An arginine stands out from a loop at this site on the target, a DUF4174 domain-containing protein from Tetrapoda. A second arginine lies close by, at the edge of a largely hydrophobic surface.

The target: MSIIIFFAMSNTVMKINVVLRNAVEFLDQFYEKRRIVVLSTPTAADFYYRLQVGTLQQAQCGLDLRHVTVIELFGVYPTYIGRIGRMLLPPALGLQLRLLLRIPENRYQMVVLDKHGVDKERYIMPINNSDLFTLIDGFPLRKDEMKFQAEVGHTCN

The starting design, a helical minibinder of 65 residues: MTKEEKVEEYVEYFENGDRDSIKEMMDLIELTIEEFENDPDEKEEFKEMYEILKALYEKLKEKLQ

Computed backbone of the complex, before any changes:
């Protein structure tokens, strides 16, 4: 299944082929293009998950400015589902991502990857957007992006 | 790959899930459908995924009967 994911910060568009089932090949599509926040939860009703996703939604502009893709992984063995926004990932990809990133099955966890797919930090509790953005602003490539964005006036409004 | 083939791929993947796990996935799918319905522009832009979600929900419902 091919899914087009649009990120509307200054009309920037990134296309992702989500039919790939190899988690490494899937993540390689983001190399030097997107940072990734993985939200993993046993159920969509999880309190930490709901608090974190609600917090991120309030700062969508800041996430777009930092080129962040949020991947949500739901479920427990053997029934997993993943999504980006409202687009379902291929059926087995959620399990493969959990295995590759060593994400526990039975609790909420957030994993933050830089544009090189490097696991930079993990959280077992929600964090506020200021702390998340401070972390990301120290990632490779971010200083040059911030300089360019300041030069051309790209802001959240 | 047709929408029906994509739906069947998901159904086959969940074949080994127990009833409670499948019901939780159906709840997530239903929530995702509601999110689409609350965003008509995105629903129209990604109409194929919206239709896949609706079909998948019904197929899983049939399997639980």
């Amino acid at each position: 299944m091919s899914i087009i994911i649009f990120f509307a910060m200054s009309n920037t568009v990134m296309k992702i082929n989500v039919v790939l089932r190899n988690a490494v090949e899937f993540l390689d599509q983001f190399y030097e293009k997107r940072r990734i926040v993985v939200l993993s939860t046993p159920t969509a009703a999880d309190f930490y998950y709901r608090l974190q996703v609600g917090t991120l939604q309030q700062a969508q502009c800041g996430l777009d400015l930092r080129h962040v893709t949020v991947i949500e992984l739901f479920g427990v063995y053997p029934t997993y589902i993943g999504r980006i926004g409202r687009m379902l990932l291929p059926p087995a990809l959620g399990l493969q991502l959990r295995l590759l990133l060593r994400i526990p099955e039975n609790r909420y966890q957030m994993v933050v990857l830089d544009k090189h797919g490097v696991d930079k930090e993990r959280y077992i509790m929600p964090i506020n957007n200021s702390d998340l953005f401070t972390l990301i602003d120290g990632f490779p490539l971010r200083k040059d992006e911030m300089k360019f964005q300041a030069e051309v006036g790209h802001t959240c409004n | 790959m047709t929408k029906e083939e994509k739906v069947e791929e998901y159904v086959e993947y969940f074949e080994n899930g127990d009833r409670d796990s499948i019901k939780e996935m159906m709840d997530l799918i239903e929530l995702t459908i509601e999110e689409f319905e609350n965003d008509p522009d995105e629903k129209e832009e990604f109409k194929e995924m919206y239709e896949i979600l609706k079909a998948l929900y019904e197929k899983l419902k049939e399997k639980l009967q």

That loop arginine is the target's Arg86, and its neighbour is Arg83. The binder's Glu35 begins with salt bridges to both, while its Asp39 and Glu42 pair with Arg86. Elsewhere, binder helices 1, 2 and 4 rest against the target's Ile81, Leu88 and Pro91.

Structures and binding effects alike are computed, not measured, and may be mistaken. Each step mutates the binder and is compared with the running best, initially the starting design.

## Step 1: positions 6, 35 and 49

Q: Is p.Lys6Ile + p.Glu35Met + p.Met49Phe predicted to make the binder stick better?

A: No, predicted binding is far worse, and the variant cannot be placed reliably. Methionine cannot make Glu35's salt bridges, and a rigid ring replaces the flexible chain that lay against the target's Met1, Met87 and Leu88. Either could matter, as could replacing Lys6 beside the target's Met1.

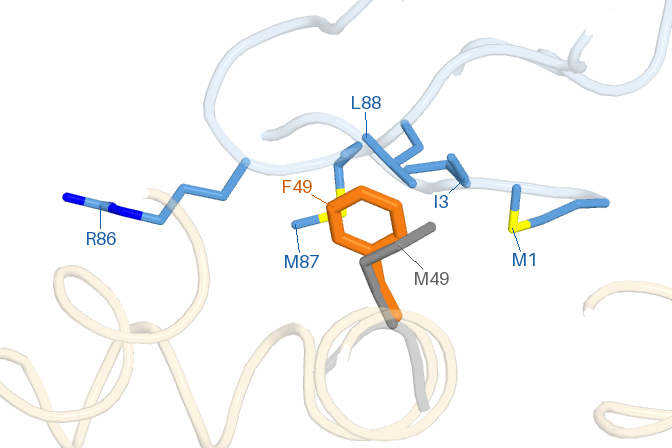
The p.Met49Phe site near target Met1, Met87 and Leu88, with the old side chain gray, the new one orange and target residues blue. These views use one predicted model apiece and draw its polar contacts as dashes; the description keeps to bonds found in a majority of the models.

## Step 2: positions 9 and 35

Q: Should p.Glu9His + p.Glu35Asp bind worse than the running best?

A: Yes, far worse in the prediction, with no dependable pose. Aspartate keeps the charge but is a carbon shorter, so it may not reach the target's arginines. Histidine also removes the acid that paired with the target's Arg21, leaving the cause open.

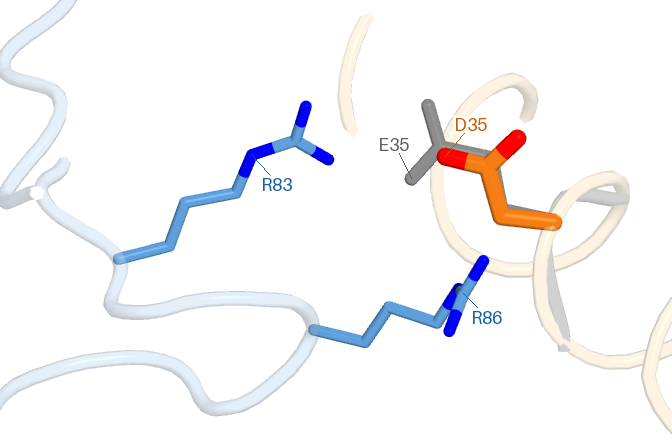
The p.Glu35Asp site with target Arg83 and Arg86.

## Step 3: positions 45 and 46

Q: How would modelled binding shift with p.Glu45Ile + p.Phe46Met?

A: It would likely weaken, and the pose becomes uncertain. The binder's Glu45 has no lasting target contact, whereas Phe46, in a loop, leans on the target's Met87. Losing that ring is a plausible cause, though the mutations are not separated.

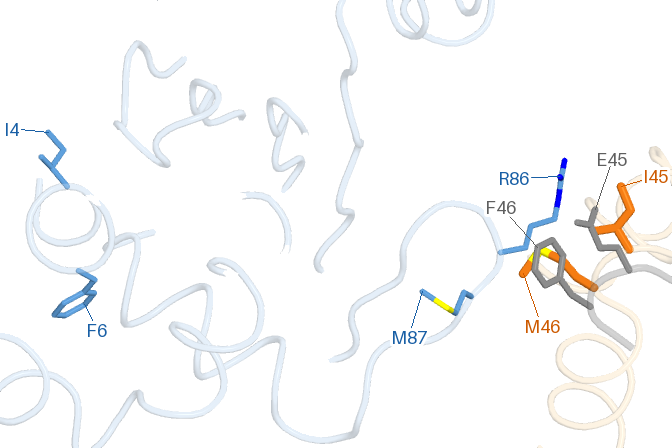
The p.Glu45Ile + p.Phe46Met sites near target Arg86 and Met87.

## Step 4: positions 24, 28 and 31

Q: Does p.Glu24Gln + p.Leu28Ile + p.Leu31Tyr favour or disfavour predicted binding?

A: It favours predicted binding and becomes the running best. All three lie on helix 2. Leu31 made no steady contact, but Tyr31 reaches the target's Ala44, Tyr49, Arg50, Phe74 and Arg83, and hydrogen-bonds to Tyr49. A large ring with a polar tip suits such a mixed patch.

Ile28 keeps leucine's contacts with the target's Phe74 and Ile81, while Gln24 only grazes its Val76 and Thr79. The tyrosine is the most visible change, but the gain belongs to the set.

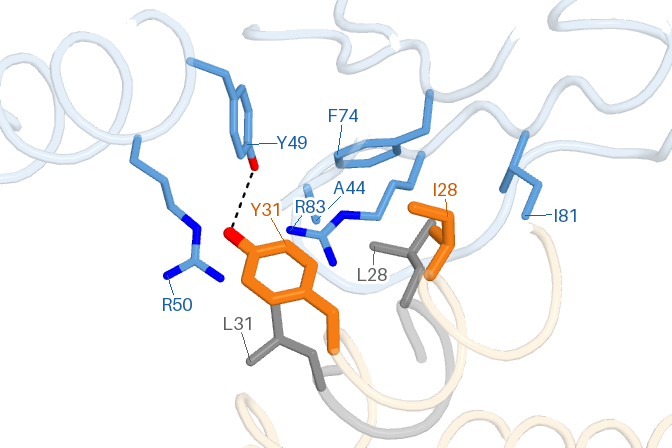
The p.Leu28Ile + p.Leu31Tyr sites with target Tyr49, Arg50, Phe74 and Ile81.

## Step 5: position 35

Q: Is p.Glu35Gln worth synthesizing if the goal is tighter binding?

A: No, it is predicted to bind worse. Glutamine still hydrogen-bonds to the target's Arg83 and touches Arg86, but the salt bridges are gone. Since the shape hardly changes, the charge itself appears to matter.

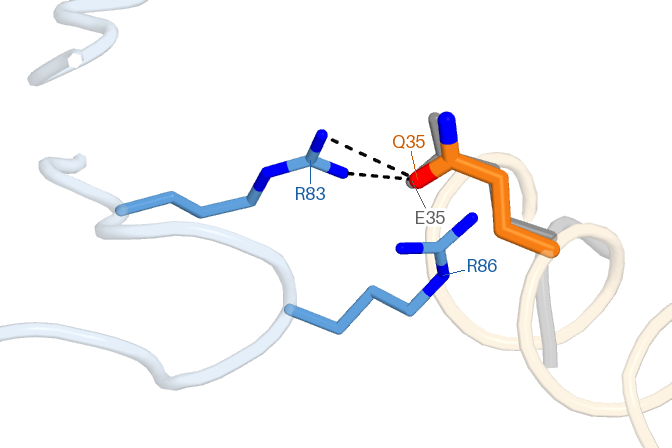
The p.Glu35Gln site with target Arg83 and Arg86.

## Step 6: positions 13 and 42

Q: Would p.Tyr13Phe + p.Glu42Pro give a stronger or weaker binder?

A: Weaker, by prediction. Phe13 retains tyrosine's contacts with the target's Pro91 and Ala92. Proline at binder position 42 gives up both the salt bridge and the packing with the target's Arg86, and may disturb helix 3, making it the likelier cause.

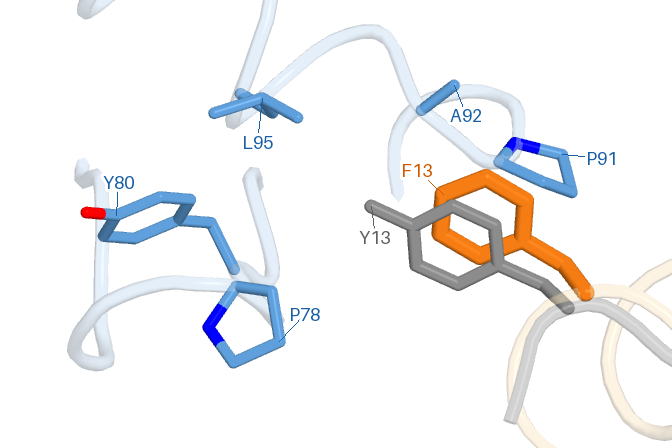
The p.Tyr13Phe site with target Pro91 and Ala92.

## Step 7: position 35

Q: Is p.Glu35Tyr expected to improve the binder's hold?

A: No, predicted binding is far worse, and no convincing pose emerges. Aromatic rings can stack against arginine, but this bulky, neutral one seems a poor substitute for a carboxylate that engages the target's Arg83 and Arg86 together.

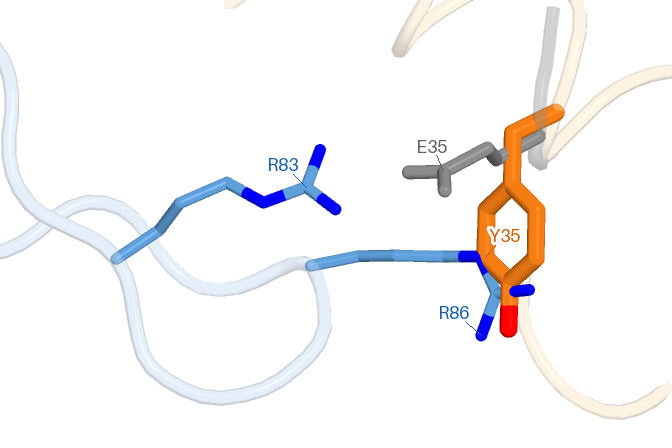
The p.Glu35Tyr site with target Arg83 and Arg86.

## Step 8: positions 35, 42 and 46

Q: Should we expect p.Glu35Lys + p.Glu42Arg + p.Phe46Val to bind worse than the running best?

A: Yes, predicted binding falls sharply and the placement is unreliable. Positive side chains replace the acids facing the target's arginines, presumably turning attraction into repulsion. Valine also offers the target's Met87 less surface than phenylalanine does.

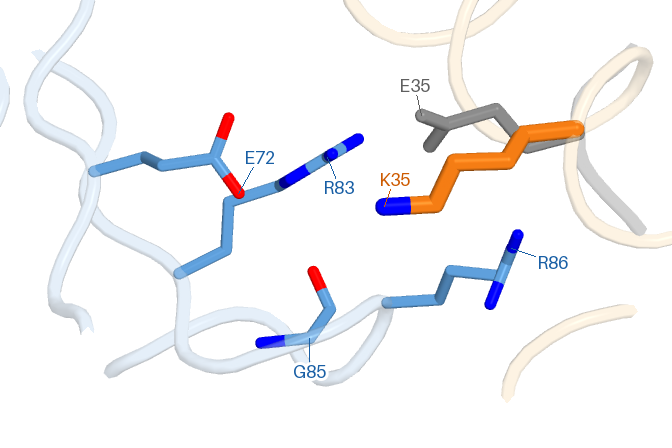
The p.Glu35Lys site with target Arg83 and Arg86.

## Step 9: position 42

Q: What would p.Glu42Tyr do to predicted binding?

A: It would likely weaken it. Tyrosine still lies against the target's Arg86 but cannot form the salt bridge, and the binder's Met49 loses contact with the target's Leu88. As with proline in step 6, the missing charge is a reasonable explanation.

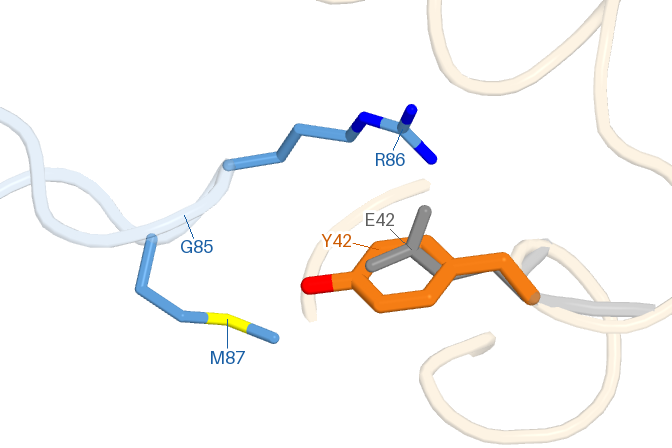
The p.Glu42Tyr site with target Arg86 and Met87.

## Step 10: position 35

Q: Does the prediction favour or disfavour p.Glu35Val?

A: It strongly disfavours predicted binding, leaving no trustworthy pose. Valine is short, uncharged and poorly suited to a helix. Among the single mutations here, glutamine costs least, which suggests that reach and hydrogen bonding to the target's Arg83 count alongside charge.

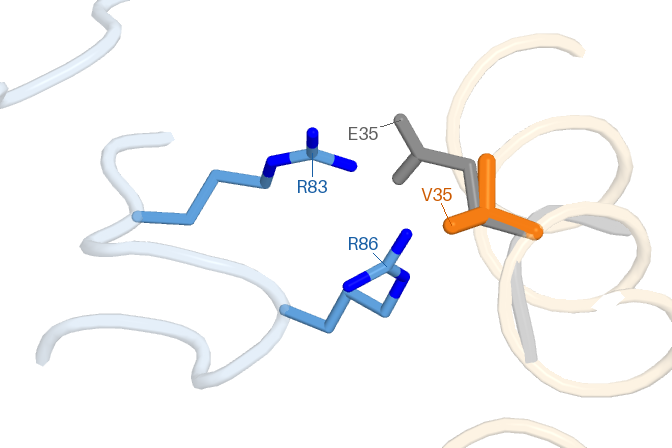
The p.Glu35Val site with target Arg83 and Arg86.

## Step 11: positions 25 and 56

Q: Would p.Met25Phe + p.Leu56Glu be worth making for tighter binding?

A: No, it is predicted to bind far worse, with an unsettled pose. The binder's Met25 rests on the target's Ile81, where a rigid ring may not fit. Leu56 only brushes the target's Leu88, but a charge there could upset the hydrophobic packing of helix 4.

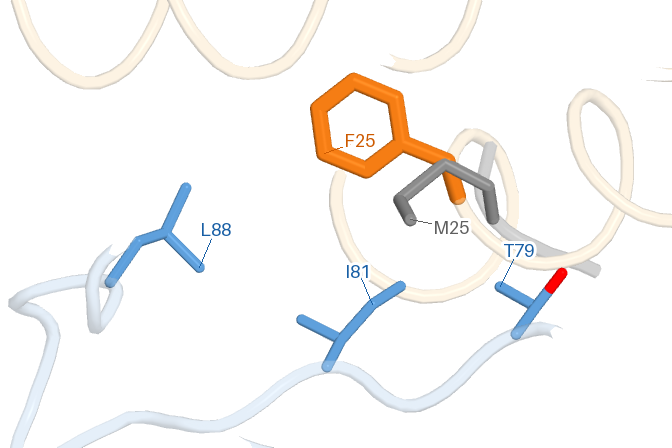
The p.Met25Phe site with target Thr79, Ile81 and Leu88.

## Step 12: position 25

Q: With p.Met25Ala, would you call the binder stronger or weaker?

A: Much stronger in the prediction, and it becomes the running best. Alanine only skims the target's Thr79 and Ile81, while the binder's Phe14 moves its contact from Thr79 to Ile81. Methionine may have been crowding this spot, which would also fit the phenylalanine result in step 11. A side chain can touch the target and still be in the way.

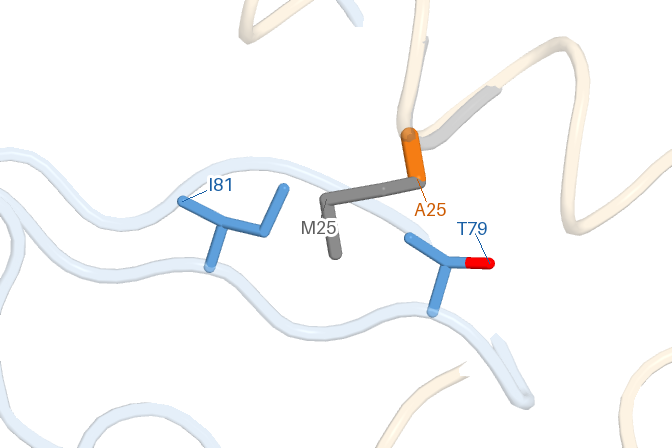
The p.Met25Ala site with target Thr79 and Ile81.

## Step 13: position 24

Q: Does p.Gln24Met make the modelled binder stick better?

A: No, it makes predicted binding far worse. Both side chains contact the target's Thr79, so the local contacts do not explain it. The whole pose shifts, however: the binder's Tyr10 loses its hydrogen bond to the backbone of target Leu89, and its Glu9 leaves target Pro91.

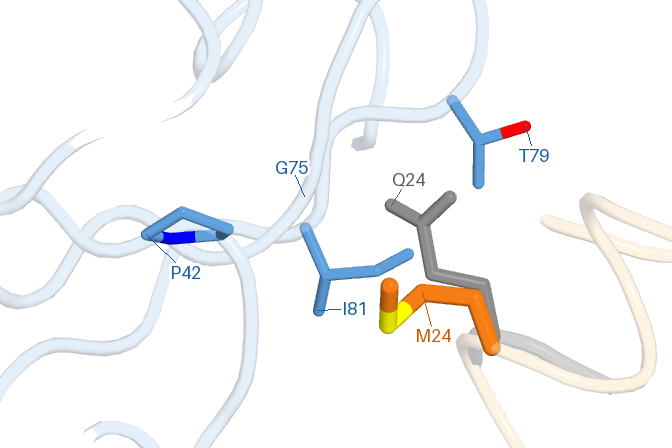
The p.Gln24Met site with target Thr79 and Ile81.

## Step 14: positions 9 and 13

Q: Is p.Glu9Phe + p.Tyr13Ile expected to bind worse than the running best?

A: Yes, far worse by prediction. Phe9 trades the target's Pro91 for its Met1, Val19 and Pro90, and Ile13 meets Pro90 and Pro91 instead of Pro91 and Ala92. Meanwhile the binder's Tyr10 loses its backbone partner, Leu89, and its contacts with those prolines. The new hydrophobic contacts apparently fail to compensate.

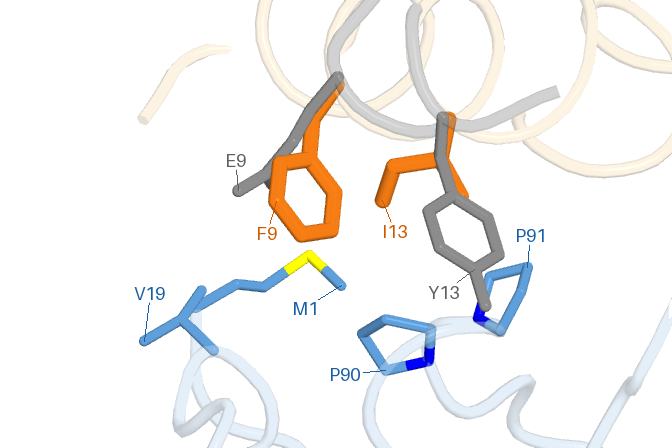
The p.Glu9Phe + p.Tyr13Ile sites with target Met1, Val19, Pro90 and Pro91.

## Step 15: positions 13 and 49

Q: How would computed binding respond to p.Tyr13Met + p.Met49Leu?

A: It would likely weaken a great deal. Met13 touches the target's Pro90 instead of Pro91 and Ala92, and the binder's Leu49 meets target Arg86 and Met87 but misses Leu88. The pose shifts and Tyr10's hydrogen bond disappears again, hinting that it marks a well-seated helix 1.

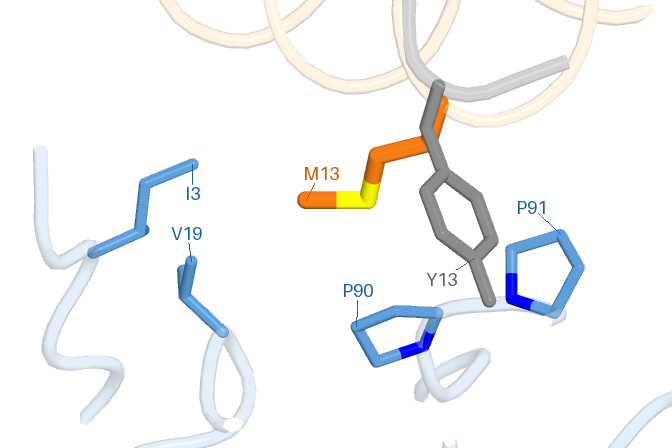
The p.Tyr13Met site with target Pro90 and Pro91.

## Step 16: positions 17 and 32

Q: Is p.Gly17Leu + p.Thr32Met favourable or unfavourable for modelled binding?

A: It favours modelled binding and becomes the running best. Leu17 gives a binder loop a new contact with the target's Pro78. On helix 2, Met32 surrenders threonine's hydrogen bond to the target's Arg83, but stays against that residue and reaches Phe74 and Leu88. The binder's Ile29 also joins in at target Ile81. Broader hydrophobic coverage probably outweighs the lost bond, though neither mutation is tested alone.

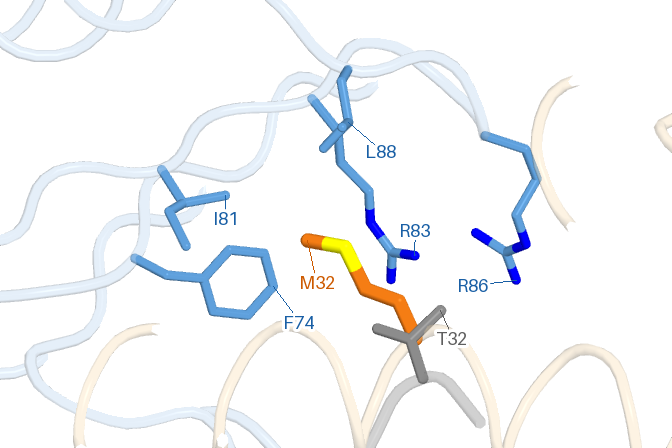
The p.Thr32Met site with target Phe74, Arg83 and Leu88.

## Step 17: positions 6, 9 and 61

Q: Does p.Lys6Met + p.Glu9Ala + p.Lys61Glu merit synthesis for tighter binding?

A: Probably not; predicted binding looks about the same, so the running best stays. Met6 exchanges the target's Met1 for Leu88, Ala9 keeps the contact with its Pro91, and binder position 61 stays clear of the target. Glu9's initial salt bridge to target Arg21 is already absent, which may explain why the acid is dispensable.

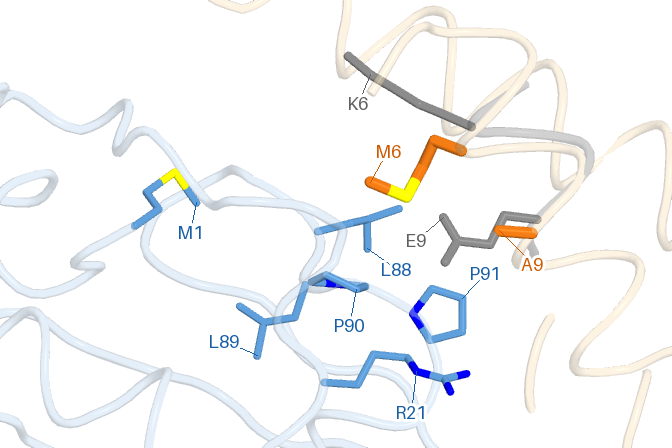
The p.Lys6Met + p.Glu9Ala sites with target Met1, Leu88 and Pro91.

## Step 18: positions 6 and 13

Q: Would p.Lys6Met + p.Tyr13Leu make a stronger or weaker binder?

A: Neither; predicted binding is comparable, and the running best stays. Leu13 preserves the contact with the target's Pro91, so a ring seems optional here. Met6 moves from the target's Met1 to Leu88, Leu89 and Pro90, while the binder's Phe14 loses target Thr79 and Ile81. The gains and losses may cancel.

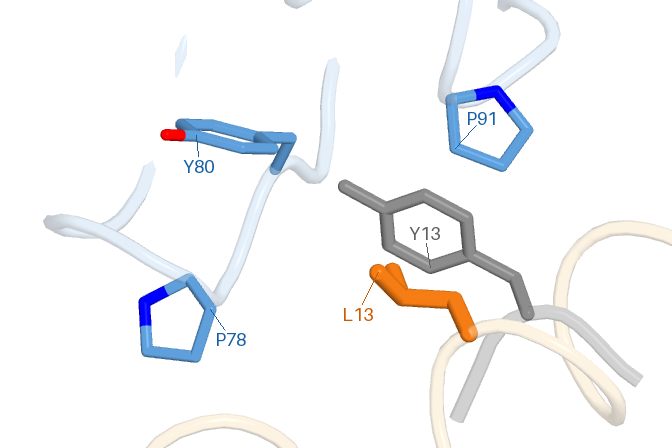
The p.Tyr13Leu site with target Pro78, Tyr80 and Pro91.

## What this target wants

The overall best comes from step 16 and carries p.Gly17Leu + p.Glu24Gln + p.Met25Ala + p.Leu28Ile + p.Leu31Tyr + p.Thr32Met. It is predicted to bind far better than the start, with a confidently modelled interface.

Its sequence: MTKEEKVEEYVEYFENLDRDSIKQAMDIIEYMIEEFENDPDEKEEFKEMYEILKALYEKLKEKLQ

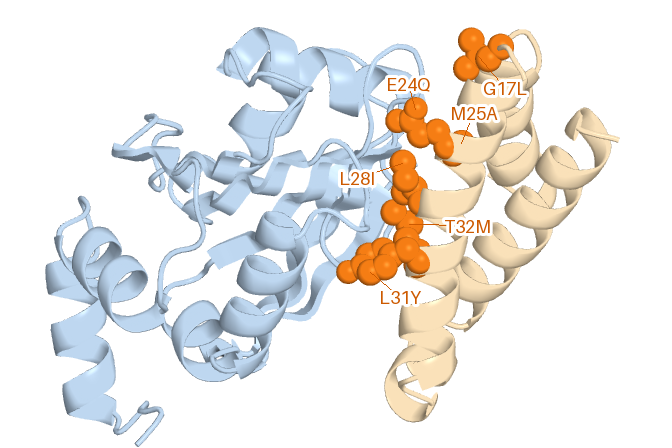
The whole final complex, with the target pale blue, the binder pale orange and side chains that differ from the start as orange spheres.

The predictions favour glutamates at binder positions 35 and 42, paired in the final model with the target's Arg83 and Arg86 respectively. Along helix 2, they favour a small residue at 25, glutamine over methionine at 24, and hydrophobic side chains at 28 and 32 against the target's Phe74. Tyr31 extends the interface to the target's Tyr49, and Leu17 to its Pro78, though each is supported only in combination.

They also favour keeping the binder's Tyr10 hydrogen-bonded to the target's Leu89 backbone, a nonpolar surface at 13 against its Pro91, and Phe46 and Met49 over its Met87 and Leu88 stretch. Binder positions 6 and 9 tolerate some change. What the predictions disfavour is removing or reversing the charges facing the arginines, adding bulk at 25, and gaining hydrophobic contacts at the price of unseating helix 1.